# Nanobody edits against restriction endonuclease subunit R

The starting design was a 119-residue nanobody (VHH) set against a helix and a neighbouring strand of restriction endonuclease subunit R from Bacteroidota, possibly a single domain of that protein. All structures and binding effects described here were computed, not measured.

Target sequence: MSQIDLLKYSQEVKISKVEGKSYIYDVIRKKDIVLQPEELVRQCAVLYLIHELEISKNLIRVEKGIKVNGLFRRCDIIVYDRNGIPLLIVECKRPNQAVNQKVFNQIAMYNIPLQVPYLMLTNGSTNYFCSINFEESNYKFLEELPKYEKLNGKS

Starting nanobody, numbered sequentially rather than by an antibody scheme: QVQLQESGGGLVQAGGSLRLSCAASGSTSDIQIVGWYRQAPGKLRELVAAIAPDGSTDYADSVKGRFTISRDNAKNTVYLQMNSLKAEDTAVYYCNALAERGETTSFYWGQGTQVTVSS

In silico complex, binder last:
Amino acid sequence: MSQIDLLKYSQEVKISKVEGKSYIYDVIRKKDIVLQPEELVRQCAVLYLIHELEISKNLIRVEKGIKVNGLFRRCDIIVYDRNGIPLLIVECKRPNQAVNQKVFNQIAMYNIPLQVPYLMLTNGSTNYFCSINFEESNYKFLEELPKYEKLNGKS
Amino acid sequence: QVQLQESGGGLVQAGGSLRLSCAASGSTSDIQIVGWYRQAPGKLRELVAAIAPDGSTDYADSVKGRFTISRDNAKNTVYLQMNSLKAEDTAVYYCNALAERGETTSFYWGQGTQVTVSS
């Protein structure tokens, strides 16, 4: 479990109001989205990936499906390696939703068959970062994810 | 550390039922979640159902309403009750357990049990 505060990026998001409704700008999809608590977390997580992990926007997709051998999985955020293979999946929860190891283990169960080597679960203030070793059939929690250059390492 | 043994597979007519069992042995107190997966030829394993230590469950959309996962803690056994079976449920079914030890979570697979649904 990590206490990195992704919500610090809320100062950098672009929020607008139209007829009393608030919208947040999605830097990946390049459009305004109705501001909801989970959407704030998702956009802060995207900014964390770009700024802290130095991941190119071109390698990030939001609310996109992964299709592998006929299996479809819709994910909040996907990061790809340089060859277009999914490298990291991020699942976002609203800020006041508890995230714990039980919630993380449920997400891991869905993602183990996809063989994506990194998982992240966040509500914006509580985070689980994880690397999966498919050869050893285990995973370990990390205090933080490594920067993209190390994250994208082979073997 | 954890060993899983599946049983209960077999041949069944469409519309029929089967109950799969996953018996756990070894360091069973480390187990955090148990899931049933299935793998049809030429496809990846997919999660079908999972059960947490507190009894909470989750199901794939394709089986919701037809399959029920349950646990008997006294026997260290997790069950998958499969009703209203369809030809597309034909697969090898695998049990998987996530077990925590220290800072590492390991996942263990059973050997699998074949389920064949004839139309």

The binder's Ile33 (CDR1), Tyr37 and Leu47 (framework) and Leu98 (CDR3) surrounded Met109 on the target helix. In CDR2, Asp54 formed a salt bridge with target Lys102, and Asp58 hydrogen-bonded to target Tyr110. CDR3 followed the strand, where Thr105 and Phe107 made backbone hydrogen bonds to target Tyr139 and Ser137, respectively.

## 1. Positions 33 and 59

With proline in place of Ile33 and tryptophan in place of Tyr59, the binder was predicted to bind more loosely. Ile33 had rested against target Gln106 and Met109, while Tyr59 only grazed target Tyr110. Neither replacement kept a steady contact. The binder's Asp54 salt bridge and Asp58 hydrogen bond also disappeared, suggesting a wider disturbance along the helix. The starting sequence remained the working design.

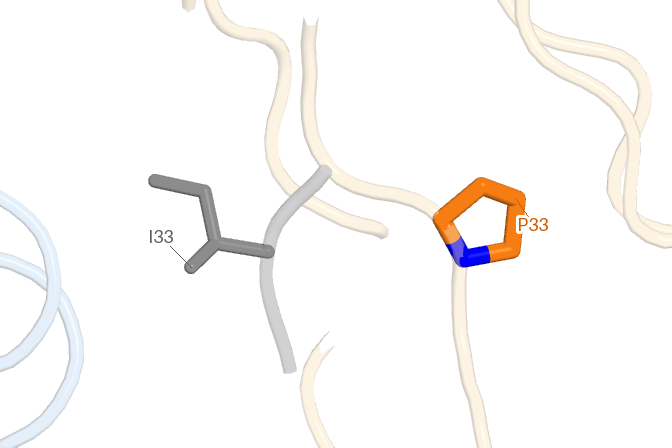
Proline in place of Ile33, with the old binder overlaid on the new pose and no target residue near enough to draw; close-ups show old side chains gray, new ones orange and target residues blue. Dashes in these pictures mark polar contacts in a single prediction; the text goes by what most predictions agree on, which may be fewer bonds.

## 2. Positions 98 and 107

The predicted consequence of glutamine in place of Leu98 and histidine in place of Phe107 was greatly weakened binding. Leu98 had lain against target Asn105 and Met109, and Phe107 against target Ile112, Ile132 and the strand. The variant could not be placed reliably. Both edits made hydrophobic contact residues more polar, so either could have been responsible.

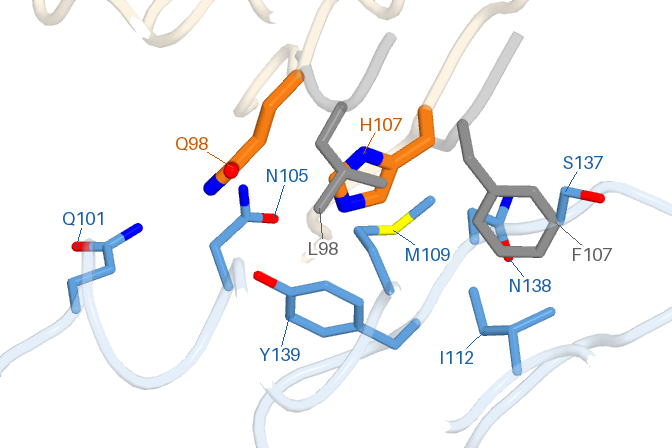
Glutamine in place of Leu98 and histidine in place of Phe107, with target residues including Met109, Ile112 and Tyr139.

## 3. Positions 32 and 59

Tyrosine in place of Gln32 and phenylalanine in place of Tyr59 left predicted affinity lower. The original residues had only brushed target Asn105 and Tyr110, respectively, and the variant's pose was uncertain. Such marginal contacts did not explain the loss.

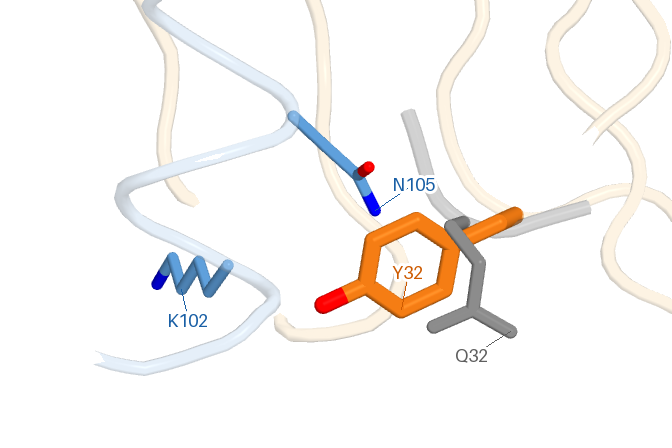
Tyrosine in place of Gln32, with target Lys102 and Asn105.

## 4. Positions 98 and 106

Under glutamine in place of Leu98 and leucine in place of Ser106, computed affinity moved sharply downward. No dependable pose emerged. Ser106 had scarcely reached target Ser137 and Asn138. The recurrence of glutamine at 98 suggested that a polar group suited the surface around target Met109 poorly, though that edit was not tested alone.

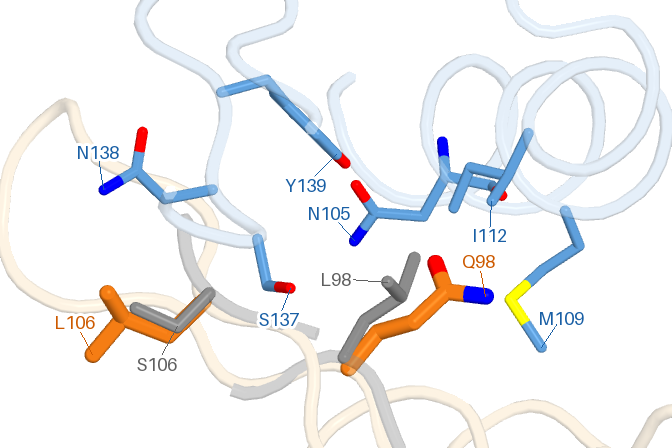
Glutamine in place of Leu98 and leucine in place of Ser106, overlaid on the earlier pose, with target residues including Asn105, Met109 and Asn138.

## 5. Positions 52 and 105

When glutamine in place of Ala52 and valine in place of Thr105 were introduced, predicted binding was greatly improved. Ala52 had hardly reached target Lys102, whereas the longer glutamine lay against it and hydrogen-bonded to its backbone.

Valine, shaped like threonine but without the hydroxyl, kept the backbone bond and packing with target Tyr139 and added contact with target Phe141. A nonpolar, strand-favouring residue plausibly suited these aromatic neighbours. Either edit could have supplied the gain, and both entered the working design.

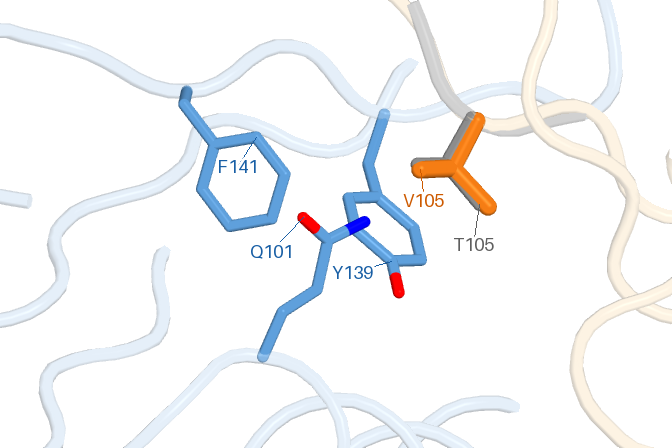
Valine in place of Thr105, with target Gln101, Tyr139 and Phe141.

## 6. Positions 54 and 58

With glutamine in place of Asp54 and phenylalanine in place of Asp58, the binder was expected to hold the target more loosely. Neutral Gln54 lost the salt bridge to target Lys102, and binder Ser56 lost its hydrogen bond to that lysine. Phe58 still lay against target Gln106 and Tyr110 but could not make the aspartate's hydrogen bonds to them. Packing apparently did not make up for the polar contacts.

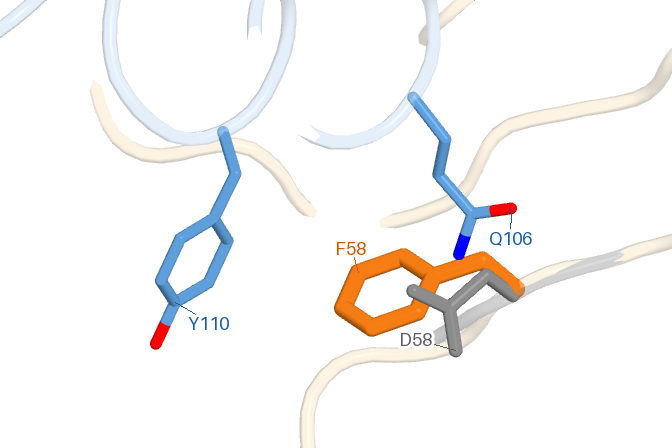
Phenylalanine in place of Asp58, with target Gln106 and Tyr110.

## 7. Positions 35 and 100

The modelled consequence of arginine in place of Gly35 and valine in place of Glu100 was much weaker binding. In the working design, Gly35 just met target Met109, and Glu100 only skimmed target Gln101. The variant had no trustworthy pose. A long, charged arginine may have crowded the helix face, but the valine could also have contributed.

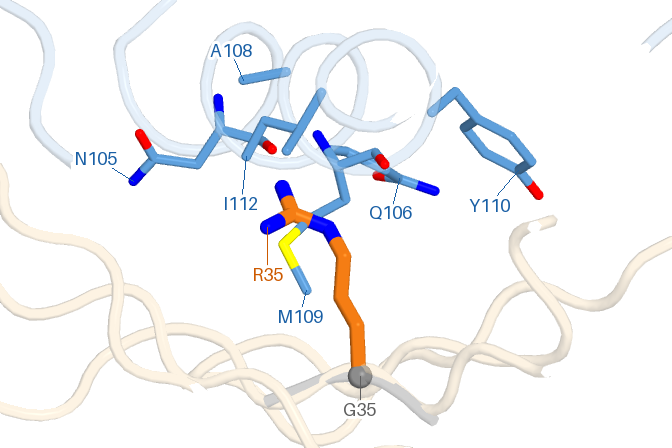
Arginine in place of Gly35, overlaid on the earlier pose, with target residues including Gln106, Met109 and Tyr110.

## 8. Positions 56 and 106

Aspartate in place of Ser56 and asparagine in place of Ser106 left predicted affinity higher. Ser56 had hydrogen-bonded to target Lys102; the aspartate lay against that lysine and formed a salt bridge alongside that of binder Asp54. Asn106, like the serine, only grazed target Ser137 and Asn138. The added charge pairing was the likelier explanation, though it was not isolated. Both edits joined the working design.

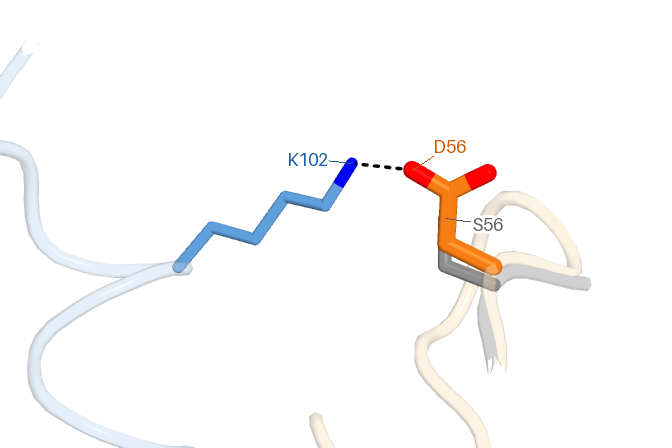
Aspartate in place of Ser56, with target Lys102.

## 9. Positions 103 and 107

Under glycine in place of Glu103 and leucine in place of Phe107, modelled affinity fell steeply. Gly103 kept the backbone hydrogen bond to target Phe141. Leu107 retained most of the phenylalanine's contacts but no longer reached target Ile132, and binder Leu98 lost touch with target Asn105. The smaller side chain may have left this hydrophobic site underfilled.

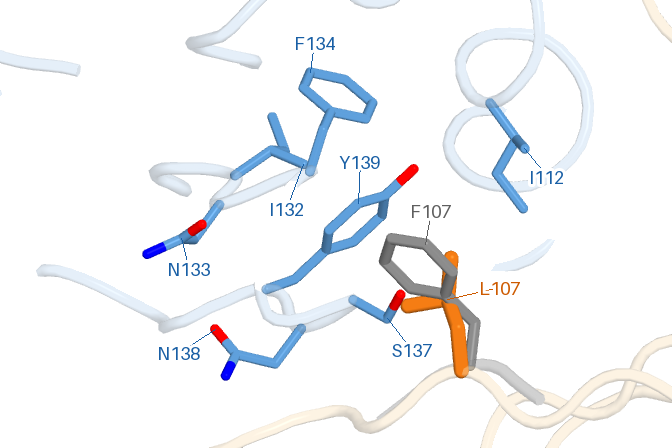
Leucine in place of Phe107, with target residues including Ile112, Ile132 and Tyr139.

## 10. Positions 102 and 103

When glutamate in place of Gly102 and glycine in place of Glu103 were introduced, predicted binding was essentially unchanged. Binder position 102 had no steady contact before or after. Gly103 lost the backbone bond to target Phe141 and merely skirted the strand. This part of CDR3 seemed tolerant, which pointed to Leu107 as the main problem in trial 9. The working design stayed as it was.

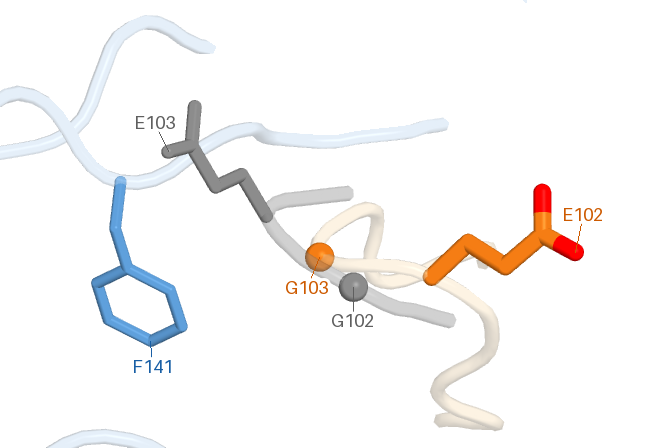
Glutamate in place of Gly102 and glycine in place of Glu103, with target Phe141.

## 11. Positions 58 and 107

With alanine in place of Asp58 and leucine in place of Phe107, the binder was predicted to bind far more loosely. Ala58 still touched target Gln106 but gave up both packing and hydrogen bonding with target Tyr110. Leu107 again fell short of target Ile132. Helix and strand contacts had both suffered, so their shares could not be separated.

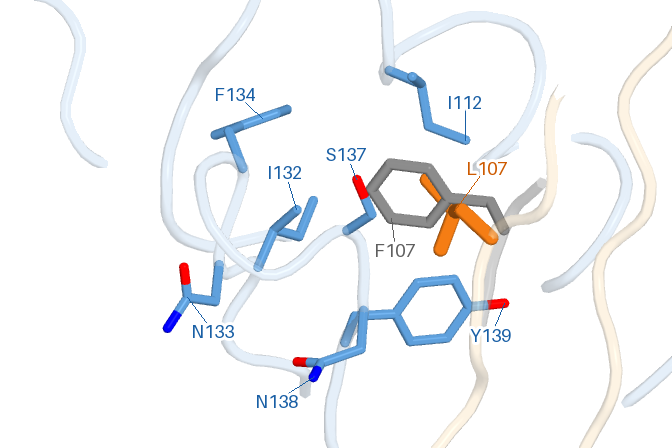
Leucine in place of Phe107, with target residues including Ile132, Phe134 and Tyr139.

## 12. Positions 34 and 107

The computed consequence of threonine in place of Val34 and leucine in place of Phe107 was a large loss of binding. Thr34, like valine, hardly met target Met109. Leu107 again missed target Ile132, and binder Glu100 lost a hydrogen bond to target Gln101. Binder Trp109 gained contact with target Ile112, apparently without compensating.

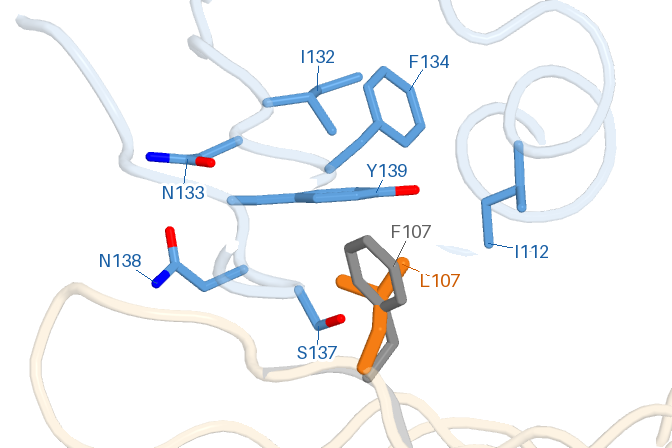
Leucine in place of Phe107, with target residues including Ile112, Ile132 and Ser137.

## 13. Positions 54 and 56

Threonine in place of Asp54 and proline in place of Asp56 left expected affinity lower. Both aspartates had formed salt bridges with target Lys102, and neither neutral replacement held a steady contact. Binder Gln52 also lost its bond to the lysine's backbone. Removing the charges probably loosened CDR2, and proline may also have altered the loop's shape.

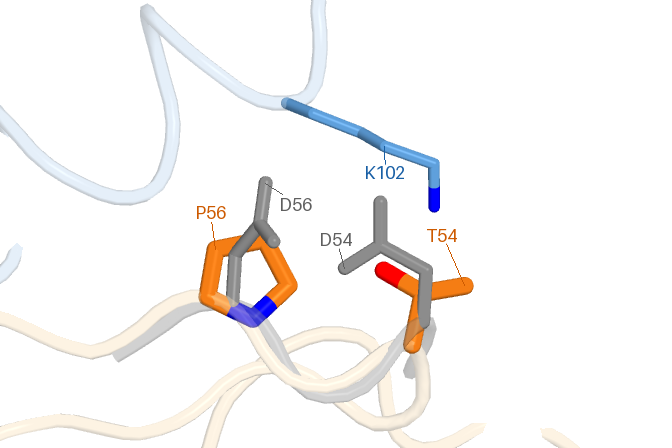
Threonine in place of Asp54 and proline in place of Asp56, with target Lys102.

## 14. Positions 52 and 54

Under glutamate in place of Gln52 and glutamate in place of Asp54, predicted affinity moved downward. Glu52 traded the backbone hydrogen bond to target Lys102 for a salt bridge with it and a hydrogen bond to target Gln106. Glu54 lost its salt bridge despite keeping the charge, and binder Asp56 no longer lay against the lysine. Carboxylate placement seemed to matter more than total negative charge.

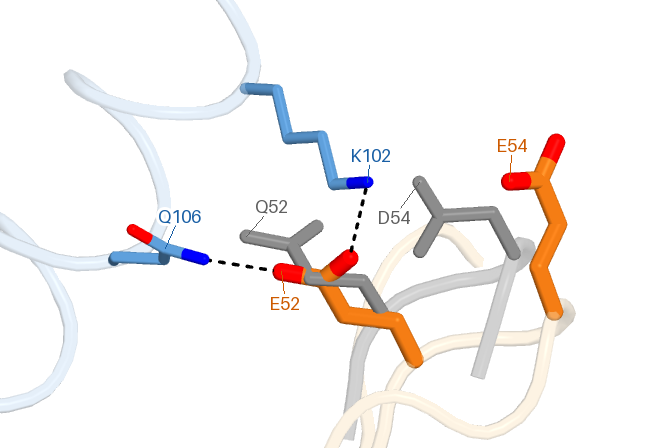
Glutamates in place of Gln52 and Asp54, with target Lys102 and Gln106.

## 15. Positions 104 and 107

When isoleucine in place of Thr104 and leucine in place of Phe107 were introduced, modelled binding was greatly weakened. Ile104 lay against target Asn138 and Lys140 just as threonine had. The only contact lost was that between position 107 and target Ile132, strengthening the inference that this site needed phenylalanine's reach.

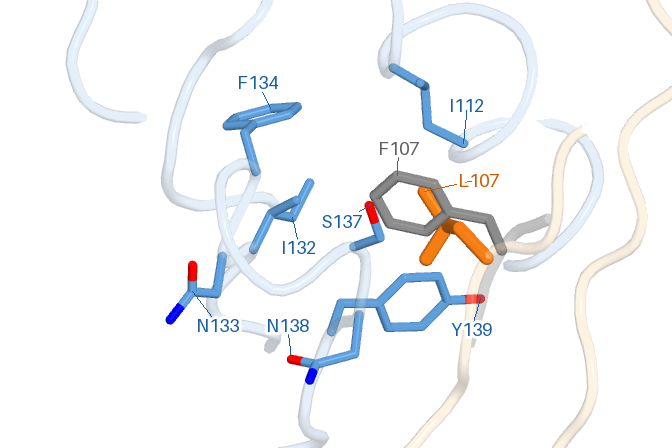
Leucine in place of Phe107, with target residues including Ile132, Asn138 and Tyr139.

## 16. Positions 98 and 107

With aspartate in place of Leu98 and tyrosine in place of Phe107, the binder was expected to bind much more loosely. Asp98 hydrogen-bonded to target Tyr139 but gave up leucine's packing against it, Asn105 and Met109, probably bringing charge into a largely nonpolar spot. Tyr107 kept the strand contacts yet lost target Ile132, so an aromatic ring did not guarantee the same fit.

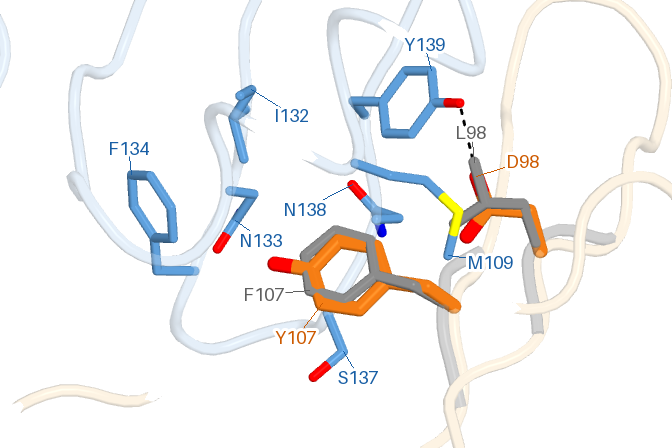
Aspartate in place of Leu98 and tyrosine in place of Phe107, with target residues including Met109, Ile132 and Tyr139.

## 17. Positions 106 and 107

The predicted consequence of threonine in place of Asn106 and proline in place of Phe107 was severely weakened binding. The variant could not be positioned with confidence. Asn106 had made little contact. Proline lacks both the aromatic ring and a backbone NH, so it may have disrupted packing and the pairing with target Ser137 together.

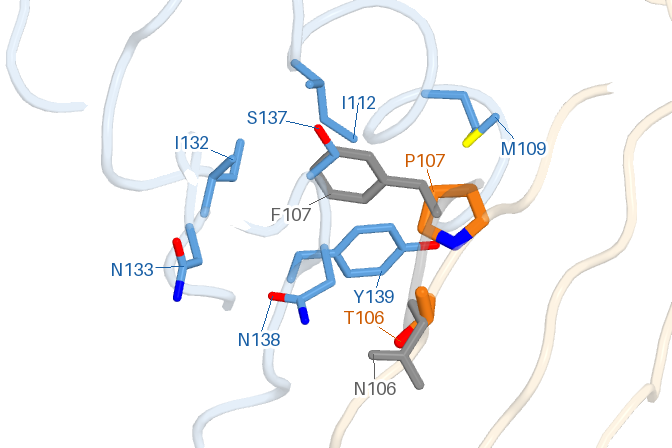
Threonine in place of Asn106 and proline in place of Phe107, with target residues including Ile112, Ile132 and Ser137.

## What this target wants from a binder

The best design came from trial 8 and carried Gln52, Asp56, Val105 and Asn106. It was predicted to bind far better than the start, with a confidently modelled interface.

Final sequence: QVQLQESGGGLVQAGGSLRLSCAASGSTSDIQIVGWYRQAPGKLRELVAAIQPDGDTDYADSVKGRFTISRDNAKNTVYLQMNSLKAEDTAVYYCNALAERGETVNFYWGQGTQVTVSS

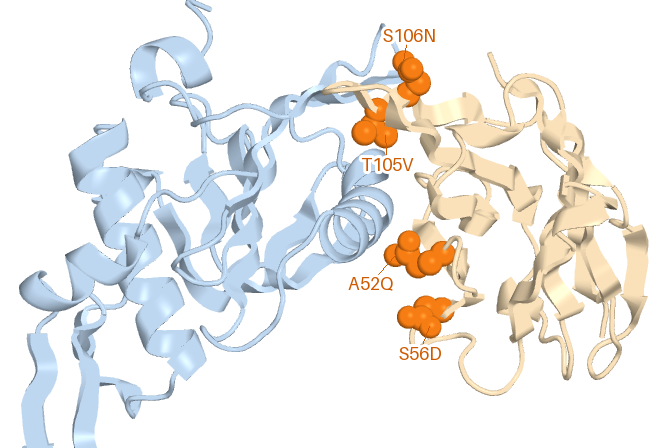
The final complex, with the target pale blue, the binder pale orange and side chains that differ from the start as orange spheres.

Because edits came in pairs, preferences at single positions remained inferences. Along the target strand, the predictions favoured CDR3 backbone pairing, with nonpolar Val105 beside target Tyr139 and Phe141, and Phe107 reaching target Ile112 and Ile132. Every variant that replaced Phe107, whether with leucine, histidine, tyrosine or proline, fared far worse. Binder positions 102 and 103 appeared more forgiving.

Around target Met109, the predictions favoured hydrophobic Ile33 and Leu98, supported by framework Tyr37 and Leu47, which were never varied. They argued against polar or charged residues at 98 and, less certainly, against proline at 33 or bulk at 35.

On the polar part of the helix, they favoured Gln52 bonding to the backbone of target Lys102, short acidic Asp54 and Asp56 pairing with its charge, and Asp58 hydrogen-bonding to target Tyr110. Variants that neutralised these aspartates, or lengthened Asp54, were all predicted to bind less well.